# Substitutions in a minibinder against polyphosphate kinase

The target was polyphosphate kinase from an Acidobacteriota bacterium, possibly a single domain of it.

Target sequence: MDYQCIRELYRASRAGVKIDLIVRGICCLRPGIYGLSENIRVTSIVGRFLEHSRIYYFRNGGKEEIFMGSADLMPRNLDNRVEVLFPISQDYIPIVRDIILGVHLKDNIKARLLLPNGRTERIYPQPEEEELDSQLWMLENRDIWDIKT

Starting binder, 67 residues: DPNYFFAVSISVDDDDDSNEKQKKAMKELKKFILKFQLDYFLKTAGPSERKAVAKAQKLIEKSFSNQ

Predicted structure:
Amino acid sequence: MDYQCIRELYRASRAGVKIDLIVRGICCLRPGIYGLSENIRVTSIVGRFLEHSRIYYFRNGGKEEIFMGSADLMPRNLDNRVEVLFPISQDYIPIVRDIILGVHLKDNIKARLLLPNGRTERIYPQPEEEELDSQLWMLENRDIWDIKT
Amino acid sequence: DPNYFFAVSISVDDDDDSNEKQKKAMKELKKFILKFQLDYFLKTAGPSERKAVAKAQKLIEKSFSNQ
């Protein structure tokens, strides 16, 4: 992760902005440090749906915006499109927020939590929680989230 | 690498006027993140990608005016 990006995330966290990051690999940002990154949570999930997909969710009071990008639906031979972030219409915000993003935020099988000391630990389902493997769920439930194919 | 993030959920609670510092910081972070990603795509776009990147830039910059 770029140091400029880390600095801007720390500045926003110090101002009270709540930040949840889902990353694919090693992250140099230190979450949960008193006075610096108390409002930042970082989880790591490795899987095929995370290779090229991007979901940027912003909620500022009552105003919600989502920006998404994906190359996963683009065959190489027929692809003239660039992987870029596009704003999502308001009609699709609940599906992306609650299903696609929500499934990854609630993952308690594949996800690892990044600790303030830079180590990671596995996330386990609590006794009352249902198991949720986000990568398996996305594979088995395409008819719910992939409404264009 | 700006492609490092899979998903980002960034929020400020409620339309309470006491949260104006947080709302401003949120707007600044959103603008930074989206410009950072767009700048990467603009620098790496080939001729066949130019129209799509320009369209994305216009749409995203429009969202800054509506903040």
């Amino acid at each position: 992760m770029d140091y400029q990006c880390i600095r801007e995330l720390y500045r926003a966290s110090r101002a009270g902005v709540k930040i949840d990051l889902i990353v694919r690999g090693i992250c140099c940002l230190r979450p949960g440090i008193y006075g610096l990154s108390e409002n930042i949570r970082v989880t790591s999930i490795v899987g095929r749906f995370l290779e090229h997909s991007r979901i940027y969710y912003f909620r500022n009071g009552g105003k919600e915006e989502i920006f998404m990008g994906s190359a996963d639906l683009m065959p190489r031979n027929l692809d003239n499109r660039v992987e870029v972030l596009f704003p999502i219409s308001q009609d699709y915000i609940p599906i992306v927020r609650d299903i696609i993003l929500g499934v990854h935020l609630k993952d308690n099988i594949k996800a690892r939590l990044l600790l303030p000391n830079g180590r990671t630990e596995r996330i386990y389902p609590q006794p009352e929680e249902e198991e949720l493997d986000s990568q398996l769920w996305m594979l088995e439930n395409r008819d719910i989230w992939d409404i264009k194919t | 690498d700006p492609n490092y993030f899979f998903a980002v959920s960034i929020s400020v609670d409620d339309d309470d006027d006491s949260n104006e510092k947080q709302k401003k910081a949120m707007k600044e972070l959103k603008k930074f993140i989206l410009k950072f990603q767009l700048d990467y795509f603009l620098k790496t776009a080939g001729p066949s990608e130019r129209k799509a990147v320009a369209k994305a830039q216009k749409l995203i910059e429009k969202s800054f005016s509506n903040q």

Every structure and outcome here came from prediction, and none from a laboratory measurement.

## Trial 1: K30Q/E49P

In the binder's first helix, K30 lay against target F58 and F67 and formed a salt bridge with E65. In its second helix, E49 rested on target V82. The K30Q/E49P variant was predicted to bind far less avidly than the starting design, which remained the working design. Q30 kept F58 but lost F67 and made only a hydrogen bond to E65, while P49 had no stable contact. Either the missing charge or a proline straining the helix could have been responsible.

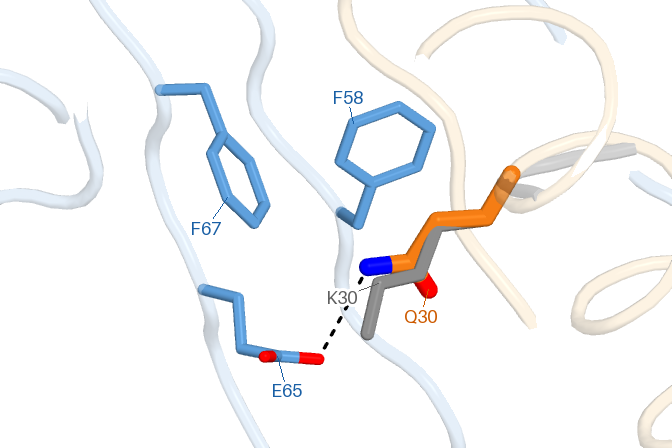
K30Q beside target F58, E65 and F67, with the old side chain gray, the new one orange and target residues blue. The close-ups each come from a single predicted structure, whose polar contacts are dashed; the discussion ignores those that don't recur across predictions.

## Trial 2: E28D/L34Y

Both positions were in the first helix, where E28 grazed target R11 and L34 packed against target F58 and F67. With E28D/L34Y, the modelled grip was looser, and the pair was dropped. D28 made no lasting contact, Y34 only brushed F67, and binder I60 lost F67 too. Tyrosine may have been too bulky for this patch, though its effect was not isolated.

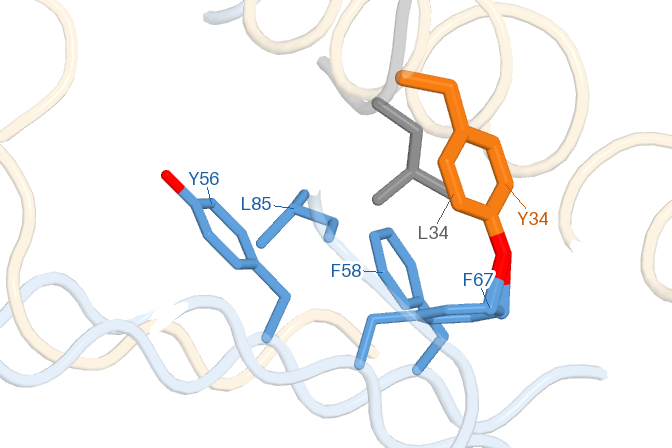
L34Y with target Y56, F58, F67 and L85.

## Trial 3: K23L/A56V

Binder K23, in the first helix, lay against target N60 and hydrogen-bonded to it through the backbone. A56, in the second, touched target V84 and F86. With K23L/A56V in place, predicted binding was weaker, so neither was kept. L23 scarcely reached N60, and V56 exchanged F86 for L85. Added hydrophobicity apparently did not make up for the lost contacts.

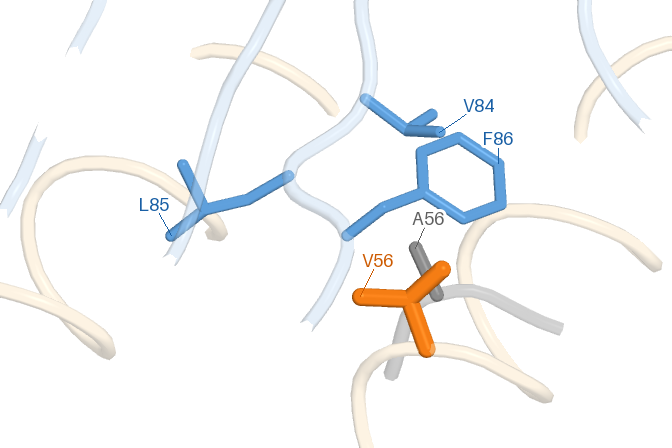
A56V with target V84, L85 and F86.

## Trial 4: F5I/K30R

F5, in the binder's N-terminal loop, covered target M1, C5 and L21, while K30 paired with target E65. The computed verdict on F5I/K30R was neutral, and the working design stood. I5 kept only M1 of those partners but added a backbone hydrogen bond to target R54. R30 preserved the salt bridge and both phenylalanine contacts, suggesting that either long, positive side chain could serve.

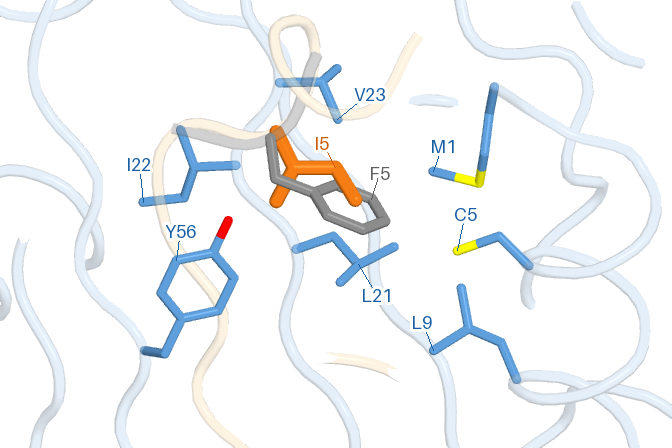
F5I with target M1, C5, L9, L21, I22, V23 and Y56.

## Trial 5: E28D/I60E

Binder E28 sat at the fringe near target R11, whereas I60, in the second helix, packed against target F67 and L85. Modelling suggested that E28D/I60E cost the binder affinity, and it was set aside. D28 again found no partner, and E60 left both hydrophobic residues, only grazing target P87. A carboxylate is costly to bury, which made I60E the more plausible cause.

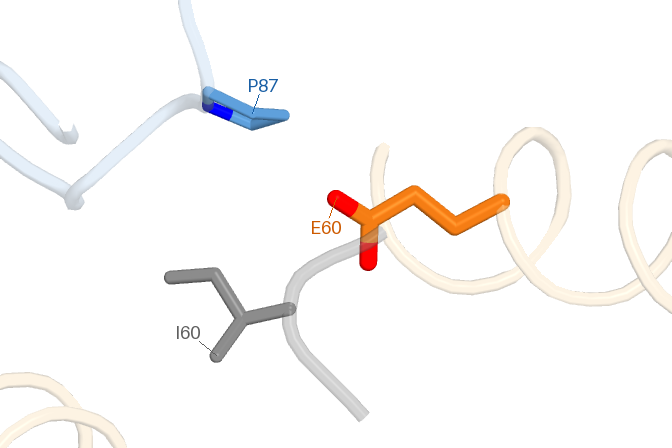
I60E near target P87, with the old binder laid onto the new pose.

## Trial 6: D13N/L34F

D13, in the loop after the binder's strand, lightly touched target R59 and G61, and L34 sat on target F58 and F67. Predicted binding deteriorated sharply with D13N/L34F, which was discarded. N13 held no contact, yet F34 reached target Y56, F58, F67 and L85. Meanwhile, backbone hydrogen bonds from binder V12 to target R59 and binder K23 to target N60 disappeared. The ring may have displaced the helix, or the lost charge may have loosened the loop.

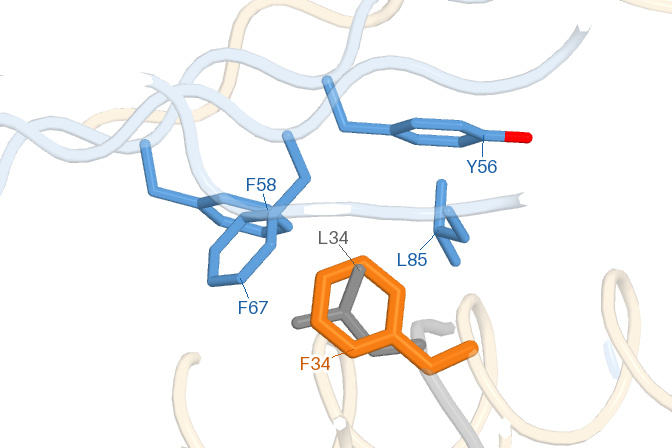
L34F with target Y56, F58, F67 and L85.

## Trial 7: K23L/A25E

In the first helix, K23 engaged target N60, and A25 just reached target A15 and V17. The K23L/A25E variant was expected to bind less avidly than the working design and was not retained. E25 packed against target R11 and A15 and formed a salt bridge with R11, but L23 again lost the hydrogen bond to N60. Two setbacks involving K23L cast suspicion on it, although it was never tried alone.

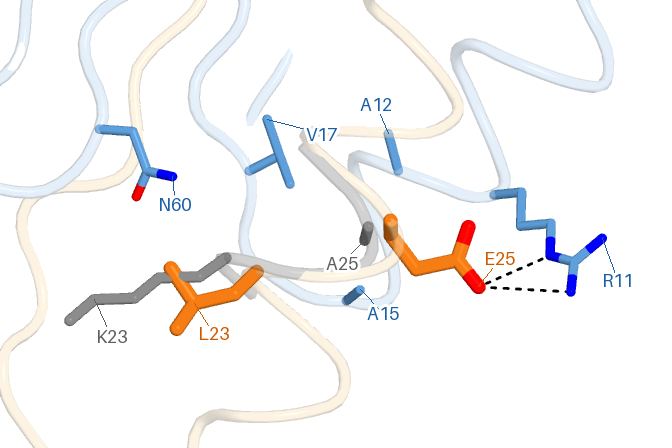
A25E and K23L with target R11, A12, A15, V17 and N60.

## Trial 8: V8A/L59Y

Binder V8 made strand backbone hydrogen bonds with target I55 and Y57 and rested its side chain on L21. L59, in the second helix, touched target P87. Once V8A/L59Y was made, the predicted grip was about as tight as before, and the working design stayed. A8 lost L21 but kept the hydrogen bonds, and Y59 still met P87. Backbone pairing probably mattered more at position 8 than side-chain size.

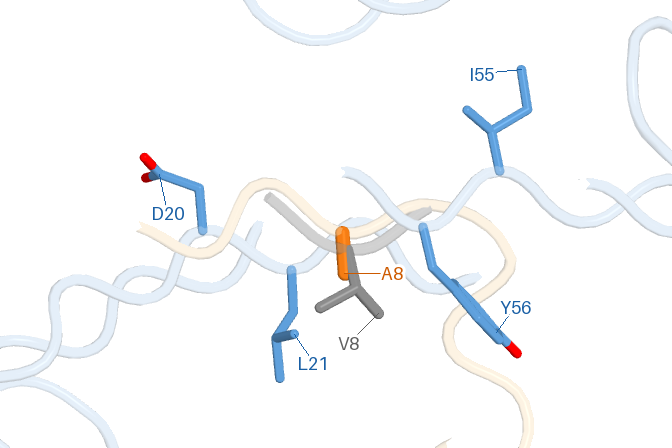
V8A with target D20, L21, I55 and Y56.

## Trial 9: L34H

Binder L34, the first-helix neighbour of target F58 and F67, was changed on its own. With L34H in place, computed binding was weaker, and leucine was retained. H34 touched F67 and L85 but lost F58. As with tyrosine and phenylalanine here, the hydrogen bond from binder K23 to target N60 vanished. Polarity could not explain all three variants, so I inferred that a rigid ring fitted less well than leucine.

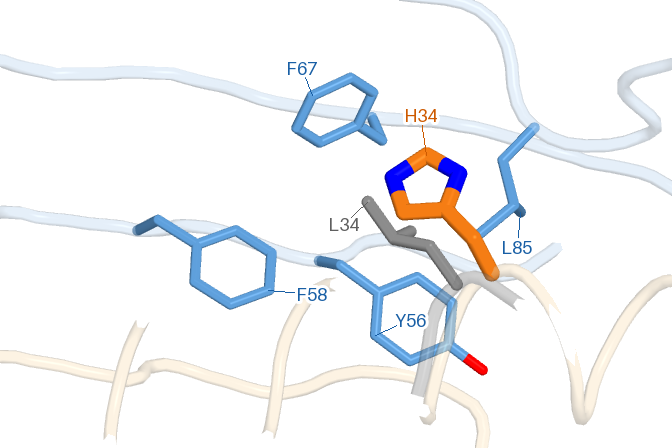
L34H with target Y56, F58, F67 and L85.

## Trial 10: S48P

S48, in the binder's second helix, had no consistent target partner. S48P was predicted to be neutral and was not adopted. P48 made no stable contact either. Proline is often tolerated near the start of a helix, which may explain why it did no apparent harm.

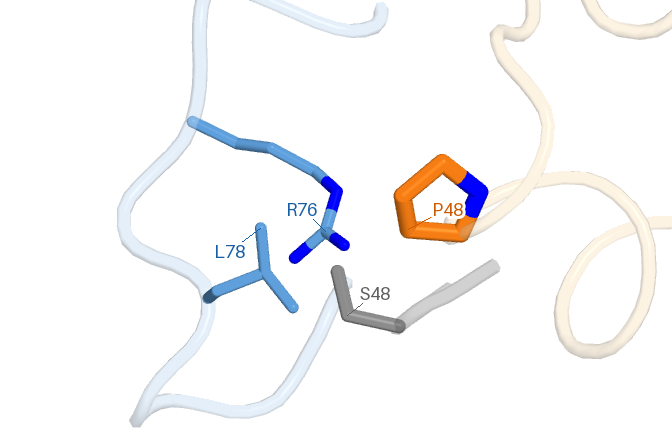
S48P with target R76 and L78.

## Trial 11: E49Q

The next residue in that helix, E49, leaned on target V82. Modelling suggested that the binder retained its affinity upon E49Q, leaving the working design unchanged. Q49 only skimmed V82, so neither the charge nor that contact seemed essential. The large loss in trial 1 therefore more likely reflected K30Q, an effect specific to proline, or both.

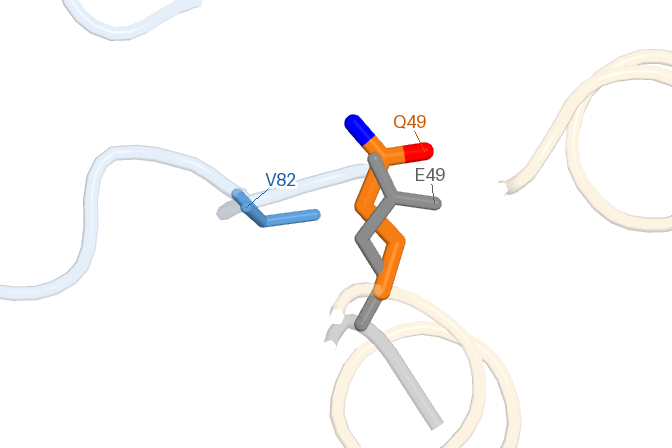
E49Q beside target V82.

## Trial 12: A56L

Binder A56 pointed its methyl group from the second helix toward target V84 and F86. Predicted binding deteriorated with A56L, and alanine stayed. Like valine earlier, L56 touched V84 and L85 instead of F86, and this time binder I60 also lost target F67 and L85. A larger side chain probably kept the helix from seating closely.

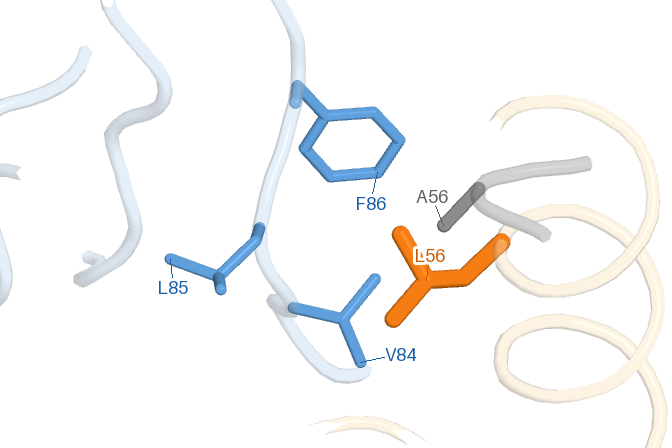
A56L with target V84, L85 and F86.

## Trial 13: A7M

A7, in the binder's strand, paired its backbone with target I22 and packed against that residue alone. The A7M variant was predicted to bind more avidly and became the working design. M7 preserved the pairing and extended to target I55, L101 and H104. Its flexible, nonpolar side chain apparently filled space that alanine had left empty.

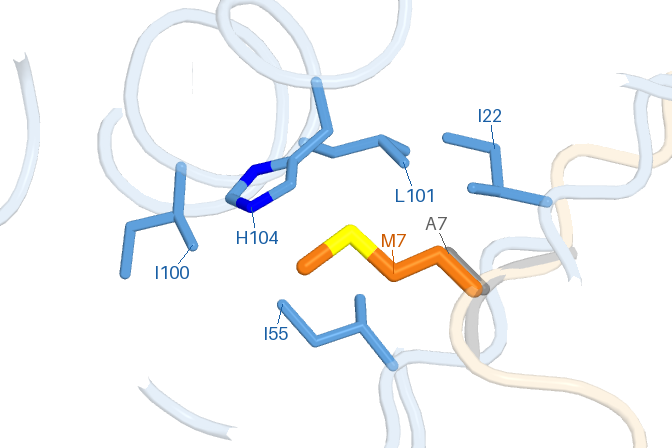
A7M with target I22, I55, I100, L101 and H104.

## Trial 14: D14H/F32N

D14, in the loop after the binder's strand, formed a salt bridge with target R59 and a hydrogen bond to the G62 backbone. F32, in the first helix, covered target Q4, C5 and E8. With D14H/F32N, the modelled grip was looser than that of the A7M working design, and both were dropped. H14 merely grazed target G61, while N32 kept only E8, now with a hydrogen bond. Losing either the ion pair or the aromatic cover could have accounted for the result.

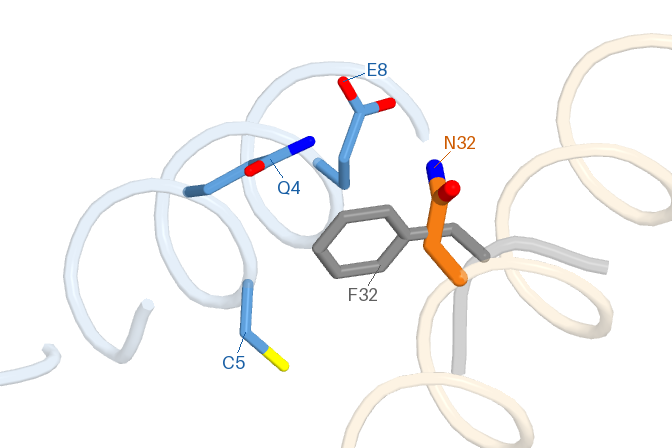
F32N with target Q4, C5 and E8.

## Trial 15: P2A/F6M

In the binder's N-terminal loop, P2 brushed target Y56. F6 paired its backbone with target I22 and I55 and packed against I22, V23, R24, S53 and H104. With P2A/F6M in place, predicted binding was about the same, and the pair was not kept. A2 had no lasting contact, while M6 preserved the pairing and lay against target V23, R24, L50 and R54. An aromatic ring seemed dispensable at position 6.

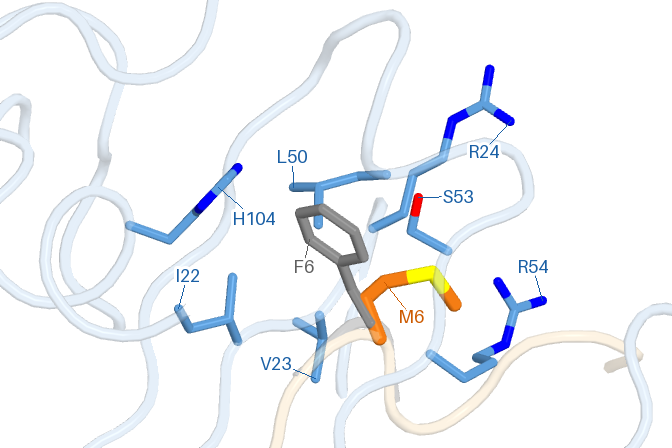
F6M with target I22, V23, R24, L50, S53, R54 and H104.

## Trial 16: Y4P/F5P

In the working design's N-terminal loop, Y4 touched target M1, V23, I26 and C27, hydrogen-bonding to the backbone of the last two. F5 met target M1, C5, L21 and Y56, with a backbone hydrogen bond to R54. The computed verdict on Y4P/F5P was a gain, and both joined A7M in the working design.

P4 hardly touched target R54, and P5 settled against E51, H52 and R54. Binder F6 left target I22 and V23 and took over M1, L21 and Y56. With so many contacts surrendered, packing alone did not explain the gain. The prolines may have stiffened the loop in a favorable path, but neither could be credited separately.

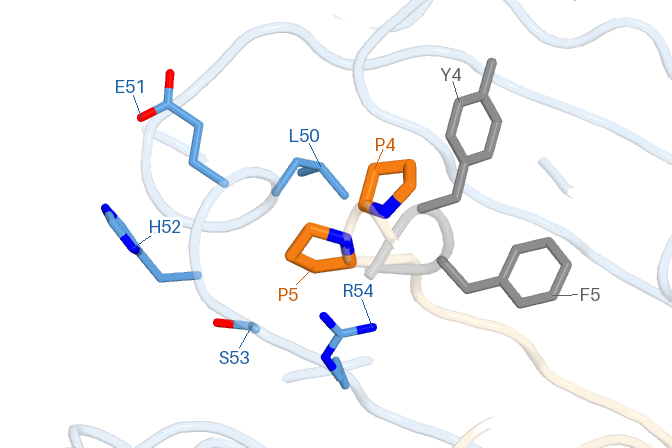
F5P and Y4P with target L50, E51, H52, S53 and R54, the old binder laid onto the new pose.

## Trial 17: A25V

Binder A25, in the first helix, made glancing contact with target A12, A15 and V17. Modelling suggested a loss of affinity upon A25V, which was not carried forward. V25 packed more fully against A12 and A15, while the distant binder P5 lost target E51 and H52. The local contacts offered no clear explanation. Since the glutamate variant also fared worse, this position may have had little spare room.

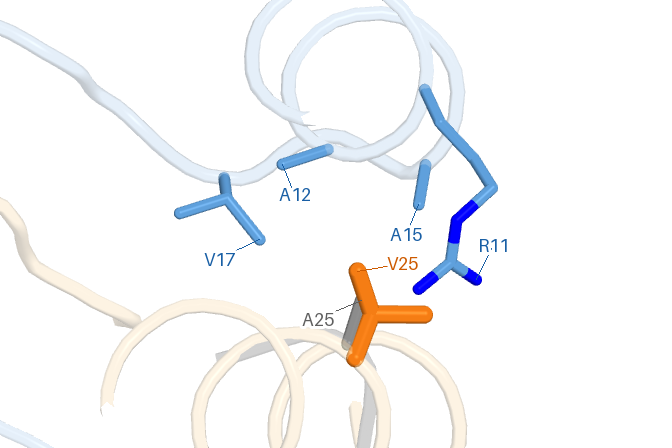
A25V with target R11, A12, A15 and V17.

## Trial 18: I33V/F41E

In the first helix, I33 touched target Y56, and F41 lay against target R54, E83 and V84. Predicted binding held steady with I33V/F41E, so the working design was unchanged. V33 reached target Y56 and F58, while E41 packed against V84 and L85 and hydrogen-bonded to the L85 backbone. These interactions may have offset the loss of the ring.

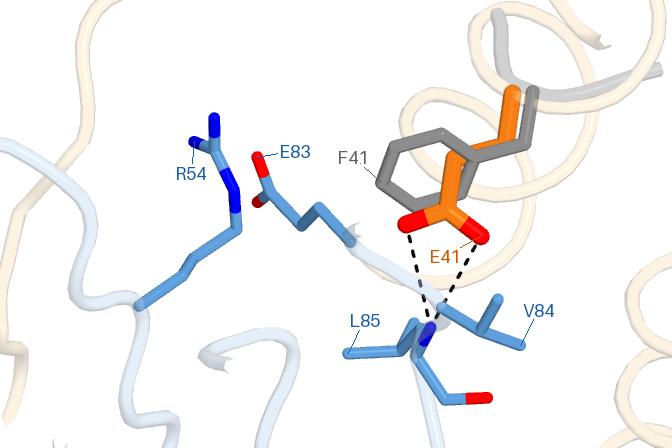
F41E with target R54, E83, V84 and L85.

## The final design

The best design carried Y4P/F5P/A7M. It was predicted to bind better than the start, with a confidently modelled interface.

Final sequence: DPNPPFMVSISVDDDDDSNEKQKKAMKELKKFILKFQLDYFLKTAGPSERKAVAKAQKLIEKSFSNQ

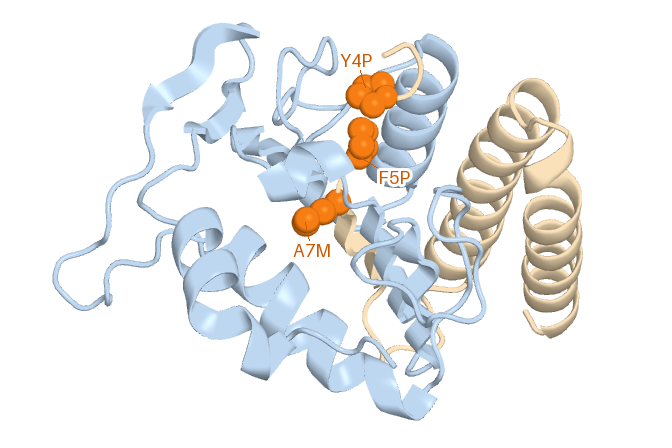
The final complex, with the target pale blue, the binder pale orange and side chains that differ from the start as orange spheres.

## What this target wants from a binder

The predictions favored an interface built on backbone pairing, with binder residues 6 to 12 running between target K18 to I22 and I55 to R59. Position 7 benefited from a long, nonpolar side chain, and in the final model its methionine reached target I22, F49, L50, I55, L101 and H104. Prolines at 4 and 5 were favored as a pair.

In the helices, the models favored leucine at 34 and isoleucine at 60 against target F67, lysine or arginine at 30 opposite target E65, and alanine at 25 and 56. Binder D14 by target R59, K23 by N60 and F32 over Q4, C5 and E8 also looked worth keeping, although the evidence for these, and for positions 30 and 60, came from paired substitutions.

The predictions argued against rings at 34, extra bulk at 25 or 56 and, less certainly, a negative charge at 60 or proline at 49. Added contacts were no guarantee of improvement, and the only single substitution predicted to help reached further into a hydrophobic site while leaving the strand pairing intact.